# How a helical minibinder meets a bacterial phosphatase

The starting design is a 68-residue, three-helix minibinder that lays its first helix along a surface loop of a protein-tyrosine-phosphatase from Bacillota. All structures and binding effects here are computed, and only experiments could confirm them.

Target: MIKVLFICHGNICRSPMSEFILRDMVAKRGIADQFEIASAATSREEIGNPVYPPAVRKLREHGIDPSGKRARQMTKQDYEYYDYLLAAEQYNIQNMLRIVGGDPEHKIHRLLDYSKHPRDIDDPWYSGDFETAYRDIVEGCEAFLESFK

Starting design: QSEDEDLLEWLEERLANERAQIDALREQLARAEDGEERAEIAAEILKLQRLGTEIEIEITRARIRLQQ

The two are predicted to dock like this:
């Protein structure tokens, strides 16, 4: 069982998109029983809120339904429980380190660090560009799964 | 339902959640005795109040768009 936690600032755009995209990807590959997938925020701003409607629409265009997801903040216990804590951007990592106190087991990465072109996933909350966020997340999730071969 | 109708519904739930968080923090503040803890709770309440004002503006903008 591989336990994966996706993290972004608010847990309403990038990290729930990553959660549901990876969940769909492992299901379509017939390996869903090998993965436990979740997402959380570094901040408290959105706790209890559902996924942001433009993110919901982008996911639904690809047959993915994030209904039922509510934002939560990550905890110190999440560091112990999950095998991989995958940030959307470098700034998320700084905030994660403040919450968990360090990364002695080297569990914290940016999702796109697995890709051929390591980079941040630009925040669609500000840009309005959910298509680029979707494509970046697919690229990162594909590279992440490839890393287990 | 339209994009503005979806957004308005989401914003209204977000505002309700923000207000519930403020109420919970006010209860914590009423019980807190340590001055540093009290200052931290008060700062968080103020941050959430500012967020609530921004949410109310966005609700108003969405409502205006729906009337056009």
């Amino acid at each position: 069982m591989i336990k994966v936690l996706f993290i972004c600032h608010g847990n309403i755009c990038r990290s729930p998109m990553s959660e549901f995209i990876l969940r769909d990807m492992v299901a379509k590959r017939g390996i869903a029983d090998q993965f436990e997938i979740a997402s959380a925020a570094t901040s408290r701003e959105e706790i209890g809120n559902p996924v942001y409607p433009p993110a919901v629409r982008k996911l639904r265009e690809h047959g993915i339904d994030p209904s039922g997801k509510r934002a939560r903040q990550m905890t110190k216990q999440d560091y112990e429980y999950y095998d991989y804590l995958l940030a959307a951007e470098q700034y998320n990592i700084q905030n994660m380190l403040r919450i968990v106190g360090g990364d002695p087991e080297h569990k914290i990465h940016r999702l796109l660090d697995y890709s051929k072109h390591p980079r941040d996933i630009d925040d669609p909350w500000y840009s309005g560009d959910f298509e680029t966020a979707y494509r970046d997340i697919v690229e990162g999730c594909e590279a992440f799964l490839e890393s287990f071969k | 339902q339209s994009e503005d109708e979806d957004l308005l519904e989401w914003l209204e739930e977000r505002l309700a959640n923000e207000r519930a968080q403020i109420d919970a923090l006010r209860e914590q503040l009423a019980r807190a005795e340590d001055g540093e803890e009290r200052a931290e709770i008060a700062a968080e309440i103020l941050k959430l109040q500012r967020l609530g004002t921004e949410i109310e503006i966005e609700i108003t903008r969405a409502r205006i768009r729906l009337q056009q």

The binder's Trp10 nestles among target Ile12, Pro50, Tyr52, Pro53 and Trp125, while its Asn17 hydrogen-bonds to the loop. Helix 1 forms salt bridges with target Glu46, Arg57 and Arg70, and helix 2 with target Arg44 and Glu45.

Each candidate modifies the working design, the best so far. Residues belong to the binder unless marked as the target's.

## Helix 1 and the target loop

What does W10V/L51Y do, shrinking the central tryptophan and enlarging a helix 2 leucine that grazes target Glu45?

Result: It is predicted to diminish binding sharply, and no reliable pose emerges. Valine probably cannot cover the surface that tryptophan does, though Tyr51 may contribute.

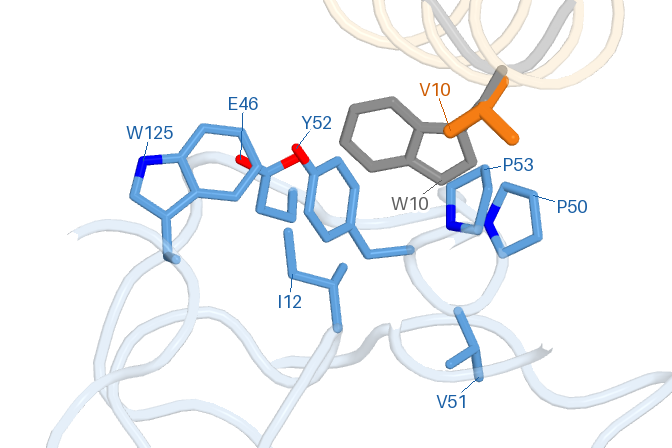
W10V overlaid on the earlier pose by target Pro50, Tyr52, Pro53 and Trp125, with the old side chain gray, the new orange and target residues blue. In every panel, a dashed line is a polar contact in that particular model; some don't hold up in repeat predictions, and the text doesn't count them.

How does E18Q/Q21R fare? On helix 1, Glu18 has no lasting contact, and Gln21 brushes target Arg44, Glu45 and Ile47.

Result: The pair is predicted to boost binding and becomes the working design. Arg21 hydrogen-bonds to the backbone of target Arg44 and rests on target Ile47, while Gln18 grazes target Glu45. Arginine's reach may help, as may losing a negative charge near that glutamate.

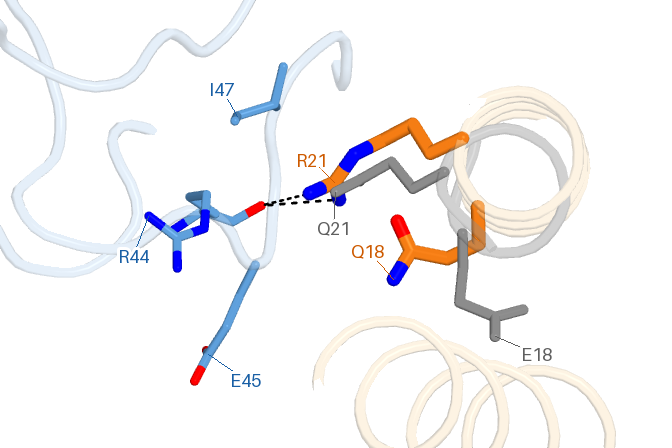
E18Q/Q21R beside target Arg44, Glu45 and Ile47.

What follows from E3G/W10L/E13L? Besides the central tryptophan, it replaces Glu3, which leans on target Arg57, and Glu13, which touches target Pro50 and pairs with target Arg70.

Result: Predicted binding is greatly diminished, with no dependable pose. Losing the ring and a salt bridge could explain this, and glycine may fray the helix.

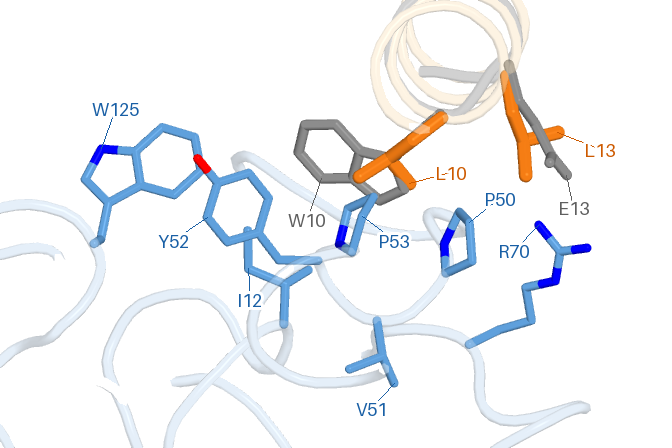
W10L/E13L overlaid on the earlier pose near target Pro50, Tyr52, Arg70 and Trp125.

What about D6Y/N17H/R21Y? Asp6 pairs with target Arg57, Asn17 hydrogen-bonds to target Gly48 and Asn49, and Arg21 holds target Arg44 and Ile47.

Result: This candidate is predicted to diminish binding severely and cannot be placed reliably. The rings may be unable to reproduce the original polar bonds.

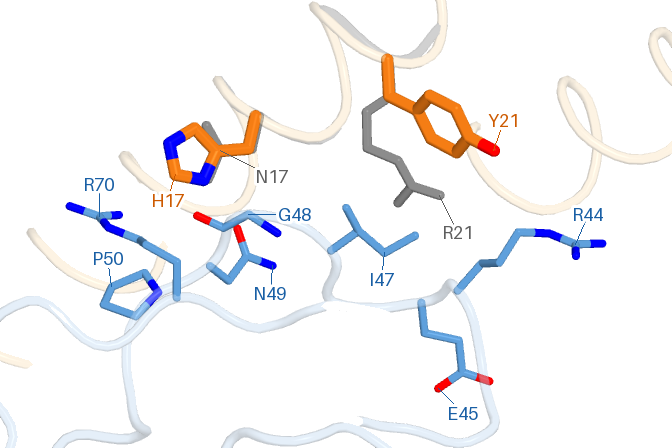
N17H/R21Y overlaid on the earlier pose near target Arg44, Ile47, Gly48 and Asn49.

How does N17H/Q18V/L51F compare? It replaces the same loop-bound asparagine and two residues touching target Glu45, Gln18 only lightly.

Result: Modelled binding diminishes steeply, and the pose is uncertain. Bulkier side chains might crowd the loop, but no single substitution can be blamed.

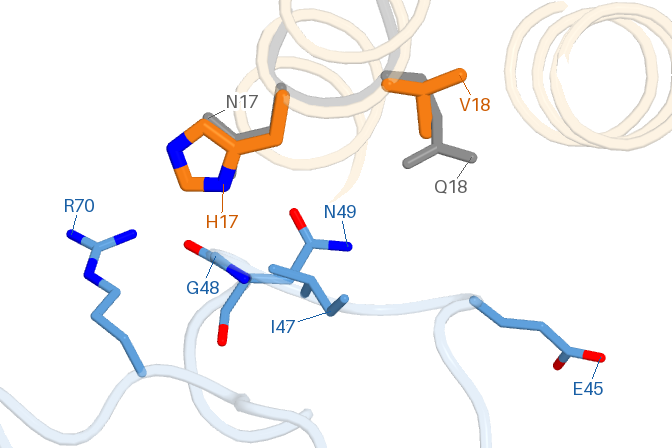
N17H/Q18V overlaid on the earlier pose near target Glu45, Gly48 and Asn49.

What happens with W10L/R21Q, which alters the central ring and the link to target Arg44 and Ile47?

Result: Binding is predicted to diminish greatly. The binder sits differently, and neither new residue keeps a stable contact, suggesting that the originals help set its position.

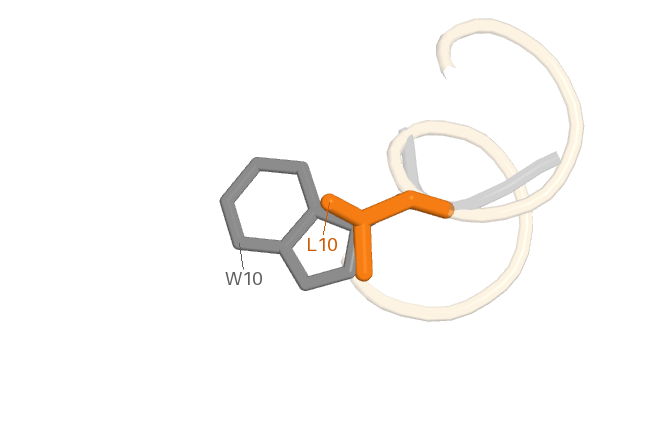
W10L with the old binder overlaid on the new pose and no target residue close enough to draw.

Where does W10F/R14L/E44Q lead? The central ring shrinks, and the partners of target Glu46 and Arg44, binder Arg14 and Glu44 respectively, become neutral.

Result: It is predicted to diminish binding heavily, leaving no trustworthy pose. Lost charge pairing and reduced ring coverage are both plausible causes.

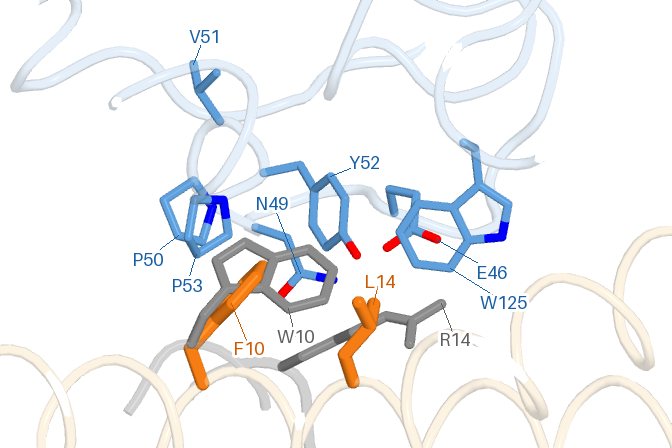
W10F/R14L near target Glu46, Asn49, Pro50, Tyr52 and Trp125.

What does E13F/L51V change? Glu13 meets target Pro50 and Arg70, while Leu51 rests against target Glu45.

Result: Predicted binding is about level, so the working design stays. Phe13 touches target Pro50 without the salt bridge, and Val51 loses contact. Asn17 shifts its backbone bond from target Gly48 to target Ile47, which Arg21 releases. The bridge to target Arg70 seems dispensable, perhaps because the ring compensates.

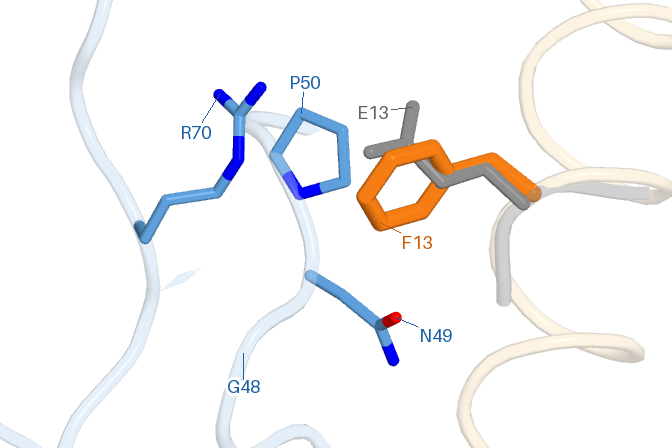
E13F beside target Pro50 and Arg70.

## Helix 3 and the central patch

What comes of I55G/E56D/L66A, at helix 3 positions with no sustained target contact?

Result: The trio is predicted to boost binding and is carried forward. The new residues do not engage the target either, so contacts cannot explain the gain.

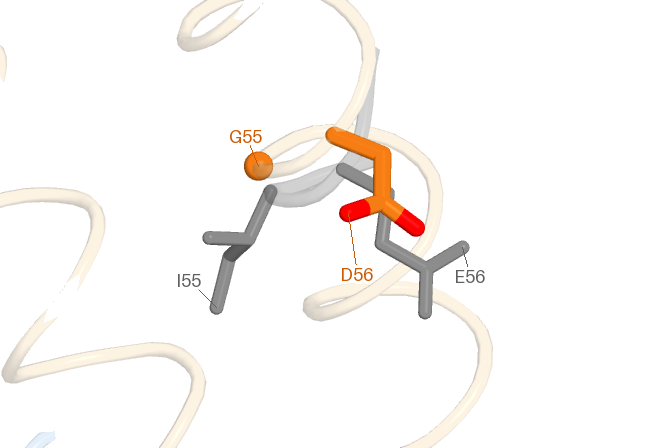
I55G/E56D, with no target residue close enough to draw.

How does W10F/E13Y perform? Trp10 fills the central patch and hydrogen-bonds to the backbone of target Pro50 and Val51, while Glu13 pairs with target Arg70.

Result: The model predicts diminished binding. Phe10 keeps target Pro50, Tyr52 and Pro53 but loses target Ile12, Trp125 and the backbone bonds. Tyr13 retains only target Pro50, and Arg21 leaves target Ile47. Since a ring at position 13 was tolerated earlier, the likelier cause is Phe10, which lacks tryptophan's breadth and ring NH.

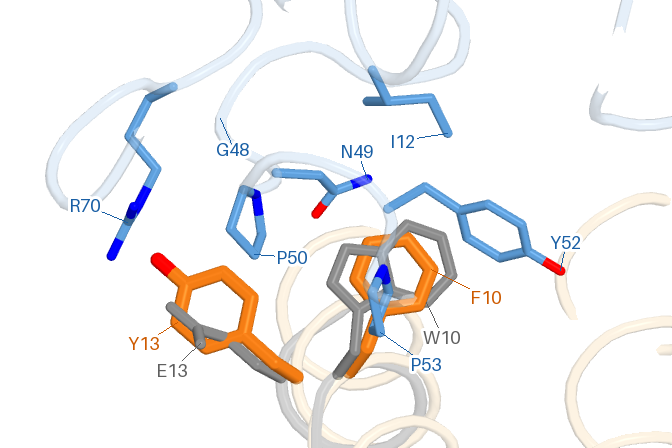
W10F/E13Y near target Ile12, Pro50, Tyr52, Pro53 and Arg70.

What is the effect of Q28R/T60V? Neither Gln28 on helix 1 nor Thr60 on helix 3 consistently touches the target.

Result: Predicted binding gets a boost, and both substitutions join the working design. They remain outside the interface, but Leu7 now rests on target Tyr52, so the benefit may be indirect.

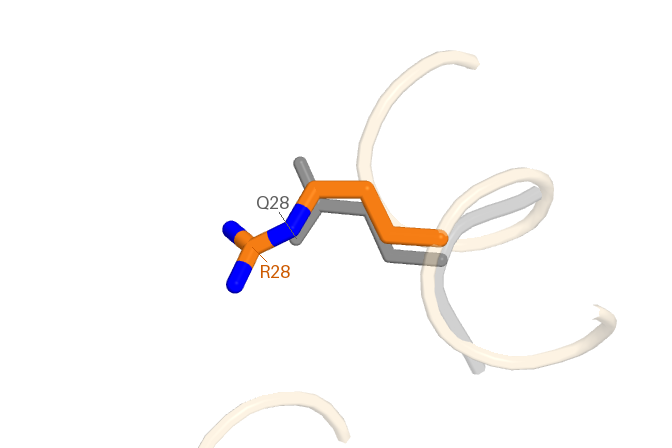
Q28R, with no target residue within drawing range.

## The flanks of the central patch

What happens when D6L/R14L replaces Asp6, paired with target Arg57, and Arg14, paired with target Glu46?

Result: This is predicted to diminish binding sharply. Leu6 only skims target Pro53 and Arg57, and Leu14 keeps just target Asn49. Leu7 and Leu51 disengage, although Asn17 gains contact with target Gly48. The missing salt bridges are the likely cost.

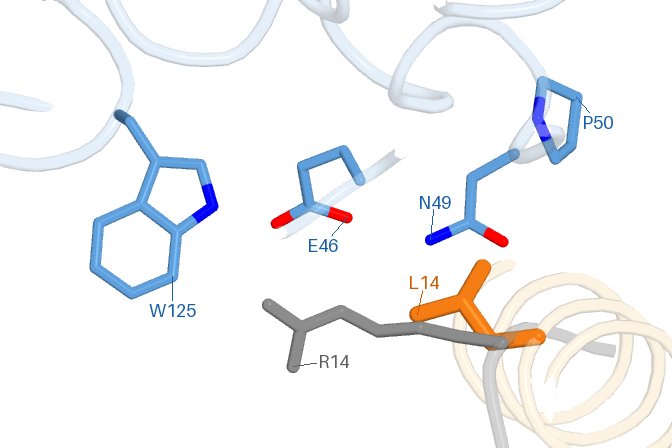
R14L beside target Glu46, Asn49, Pro50 and Trp125.

And R14M/K47H? Arg14 meets target Glu46 and Asn49, while Lys47 on helix 2 now lacks a regular partner.

Result: Computed binding is greatly diminished. Met14 still touches target Asn49, His47 brushes target Arg44 and Glu45, and Leu7 and Leu51 lose contact. Methionine's length probably cannot make up for the absent charge.

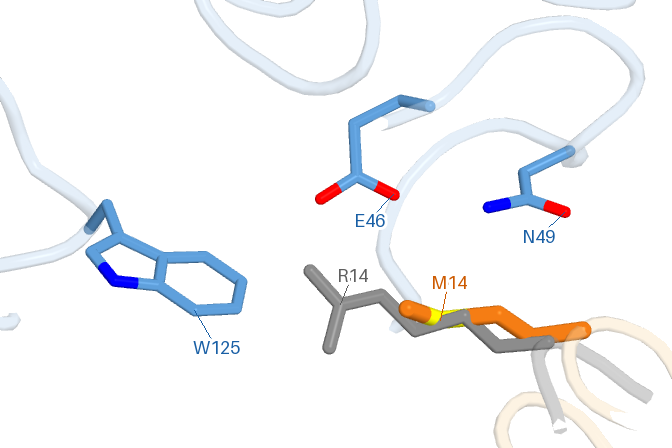
R14M beside target Glu46, Asn49 and Trp125.

How does E3F/L7T affect the start of helix 1, where Glu3 lies against target Arg57 and Leu7 against target Tyr52?

Result: The pair is predicted to diminish binding severely. Phe3 contacts target Pro54 and Arg57, but Thr7 merely grazes target Tyr52 and nearby residues. Threonine's smaller nonpolar surface and weaker helix preference may be responsible, though Phe3 could also matter.

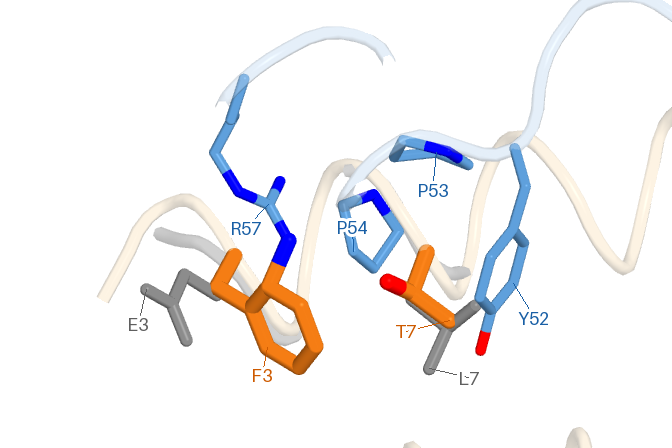
E3F/L7T near target Tyr52, Pro53, Pro54 and Arg57.

What does L7M/N17H do? Leu7 touches target Tyr52, and Asn17 hydrogen-bonds to target Asn49.

Result: Binding is predicted to diminish. Both contacts survive, with Met7 adding target Pro53 and Pro54, and His17 adding target Gly48. However, Arg21 leaves target Ile47 and sits near the positive charge of target Arg44, which may outweigh those additions.

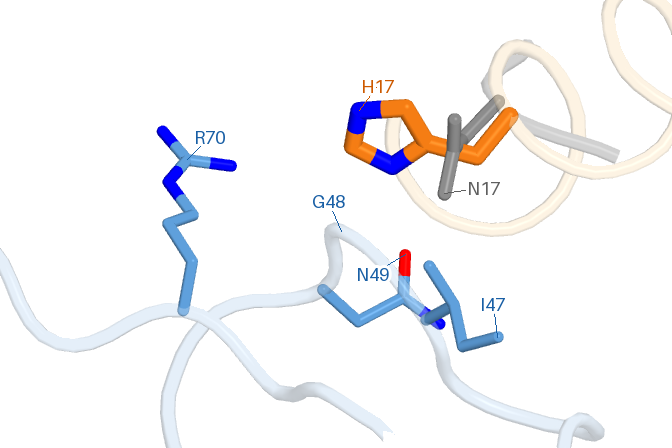
N17H beside target Ile47, Gly48, Asn49 and Arg70.

## The charged stretch of the target loop

How does helix 2 respond to E44L/L48I? Binder Glu44 forms a salt bridge with target Arg44, and Leu48 skims target Glu45.

Result: Predicted binding is essentially unchanged, and the candidate is not adopted. Leu44 still lies against target Arg44, Ile48 loses contact, and Lys47 meets target Glu45. This bridge apparently adds little, or the new contact offsets its loss.

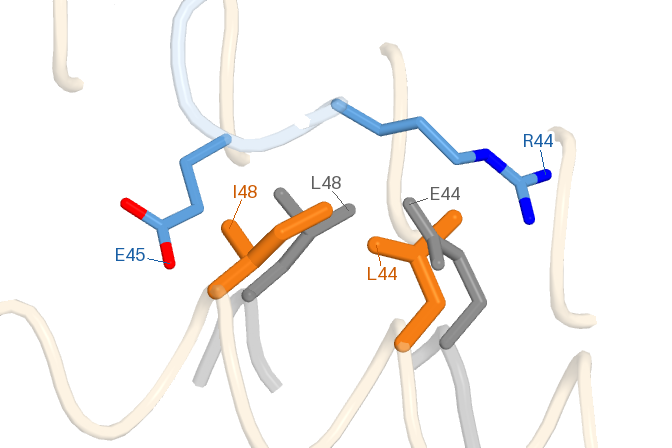
E44L/L48I beside target Arg44 and Glu45.

What about L7F/R14K, with Leu7 resting on target Tyr52 and Arg14 engaging target Glu46 and Asn49?

Result: It is predicted to diminish binding greatly. Phe7 and Lys14 preserve those contacts, including the salt bridge, but Glu3 loses target Arg57 and Leu51 loses target Glu45. The local contacts do not explain the drop, though either new shape might shift the binder.

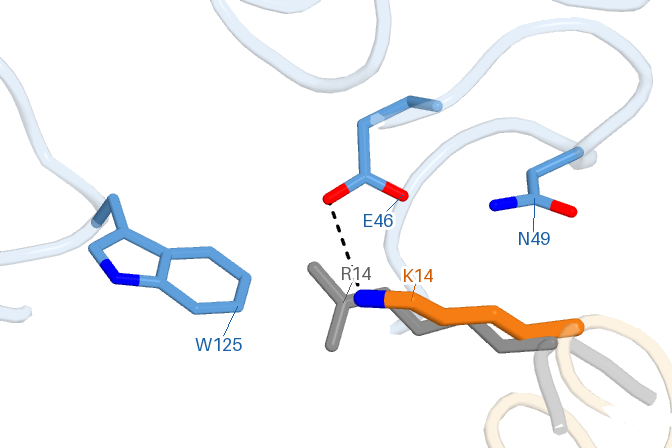
R14K beside target Glu46, Asn49 and Trp125.

## What this target wants

The best design overall carries E18Q/Q21R/Q28R/I55G/E56D/T60V/L66A. Together these are predicted to boost binding greatly over the start, with a confidently modelled interface.

Final design: QSEDEDLLEWLEERLANQRARIDALRERLARAEDGEERAEIAAEILKLQRLGTEGDIEIVRARIRAQQ

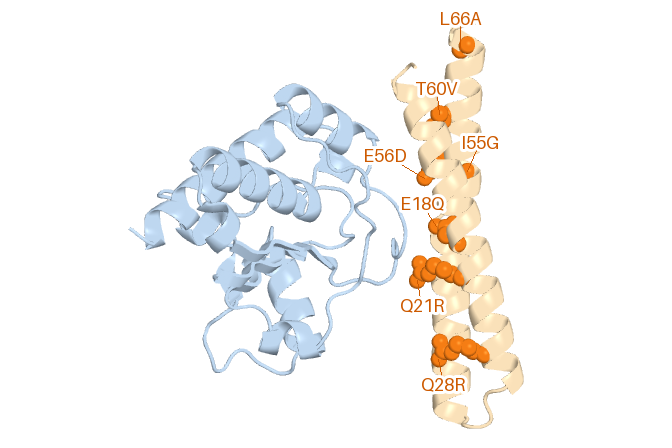
The final complex, with the target pale blue, the binder pale orange and side chains that differ from the start as orange spheres.

The predictions favor tryptophan at binder position 10, spanning the target's proline and aromatic patch and bonding to the backbone of target Pro50. They also favor arginine at 14, opposite target Glu46, where positive charge alone may not suffice. Every candidate replacing either residue loses ground, although each carries other substitutions too.

Around these, the models prefer leucine at 7 against target Tyr52, acidic residues at 3 and 6 near target Arg57, asparagine at 17 for target Asn49, and arginine at 21 reaching the loop backbone. Positions 13 and 44 appear to accept nonpolar side chains that preserve their packing, and substitutions outside the interface can help. The predictions argue against shrinking the central ring, neutralizing position 14 or putting histidine at 17.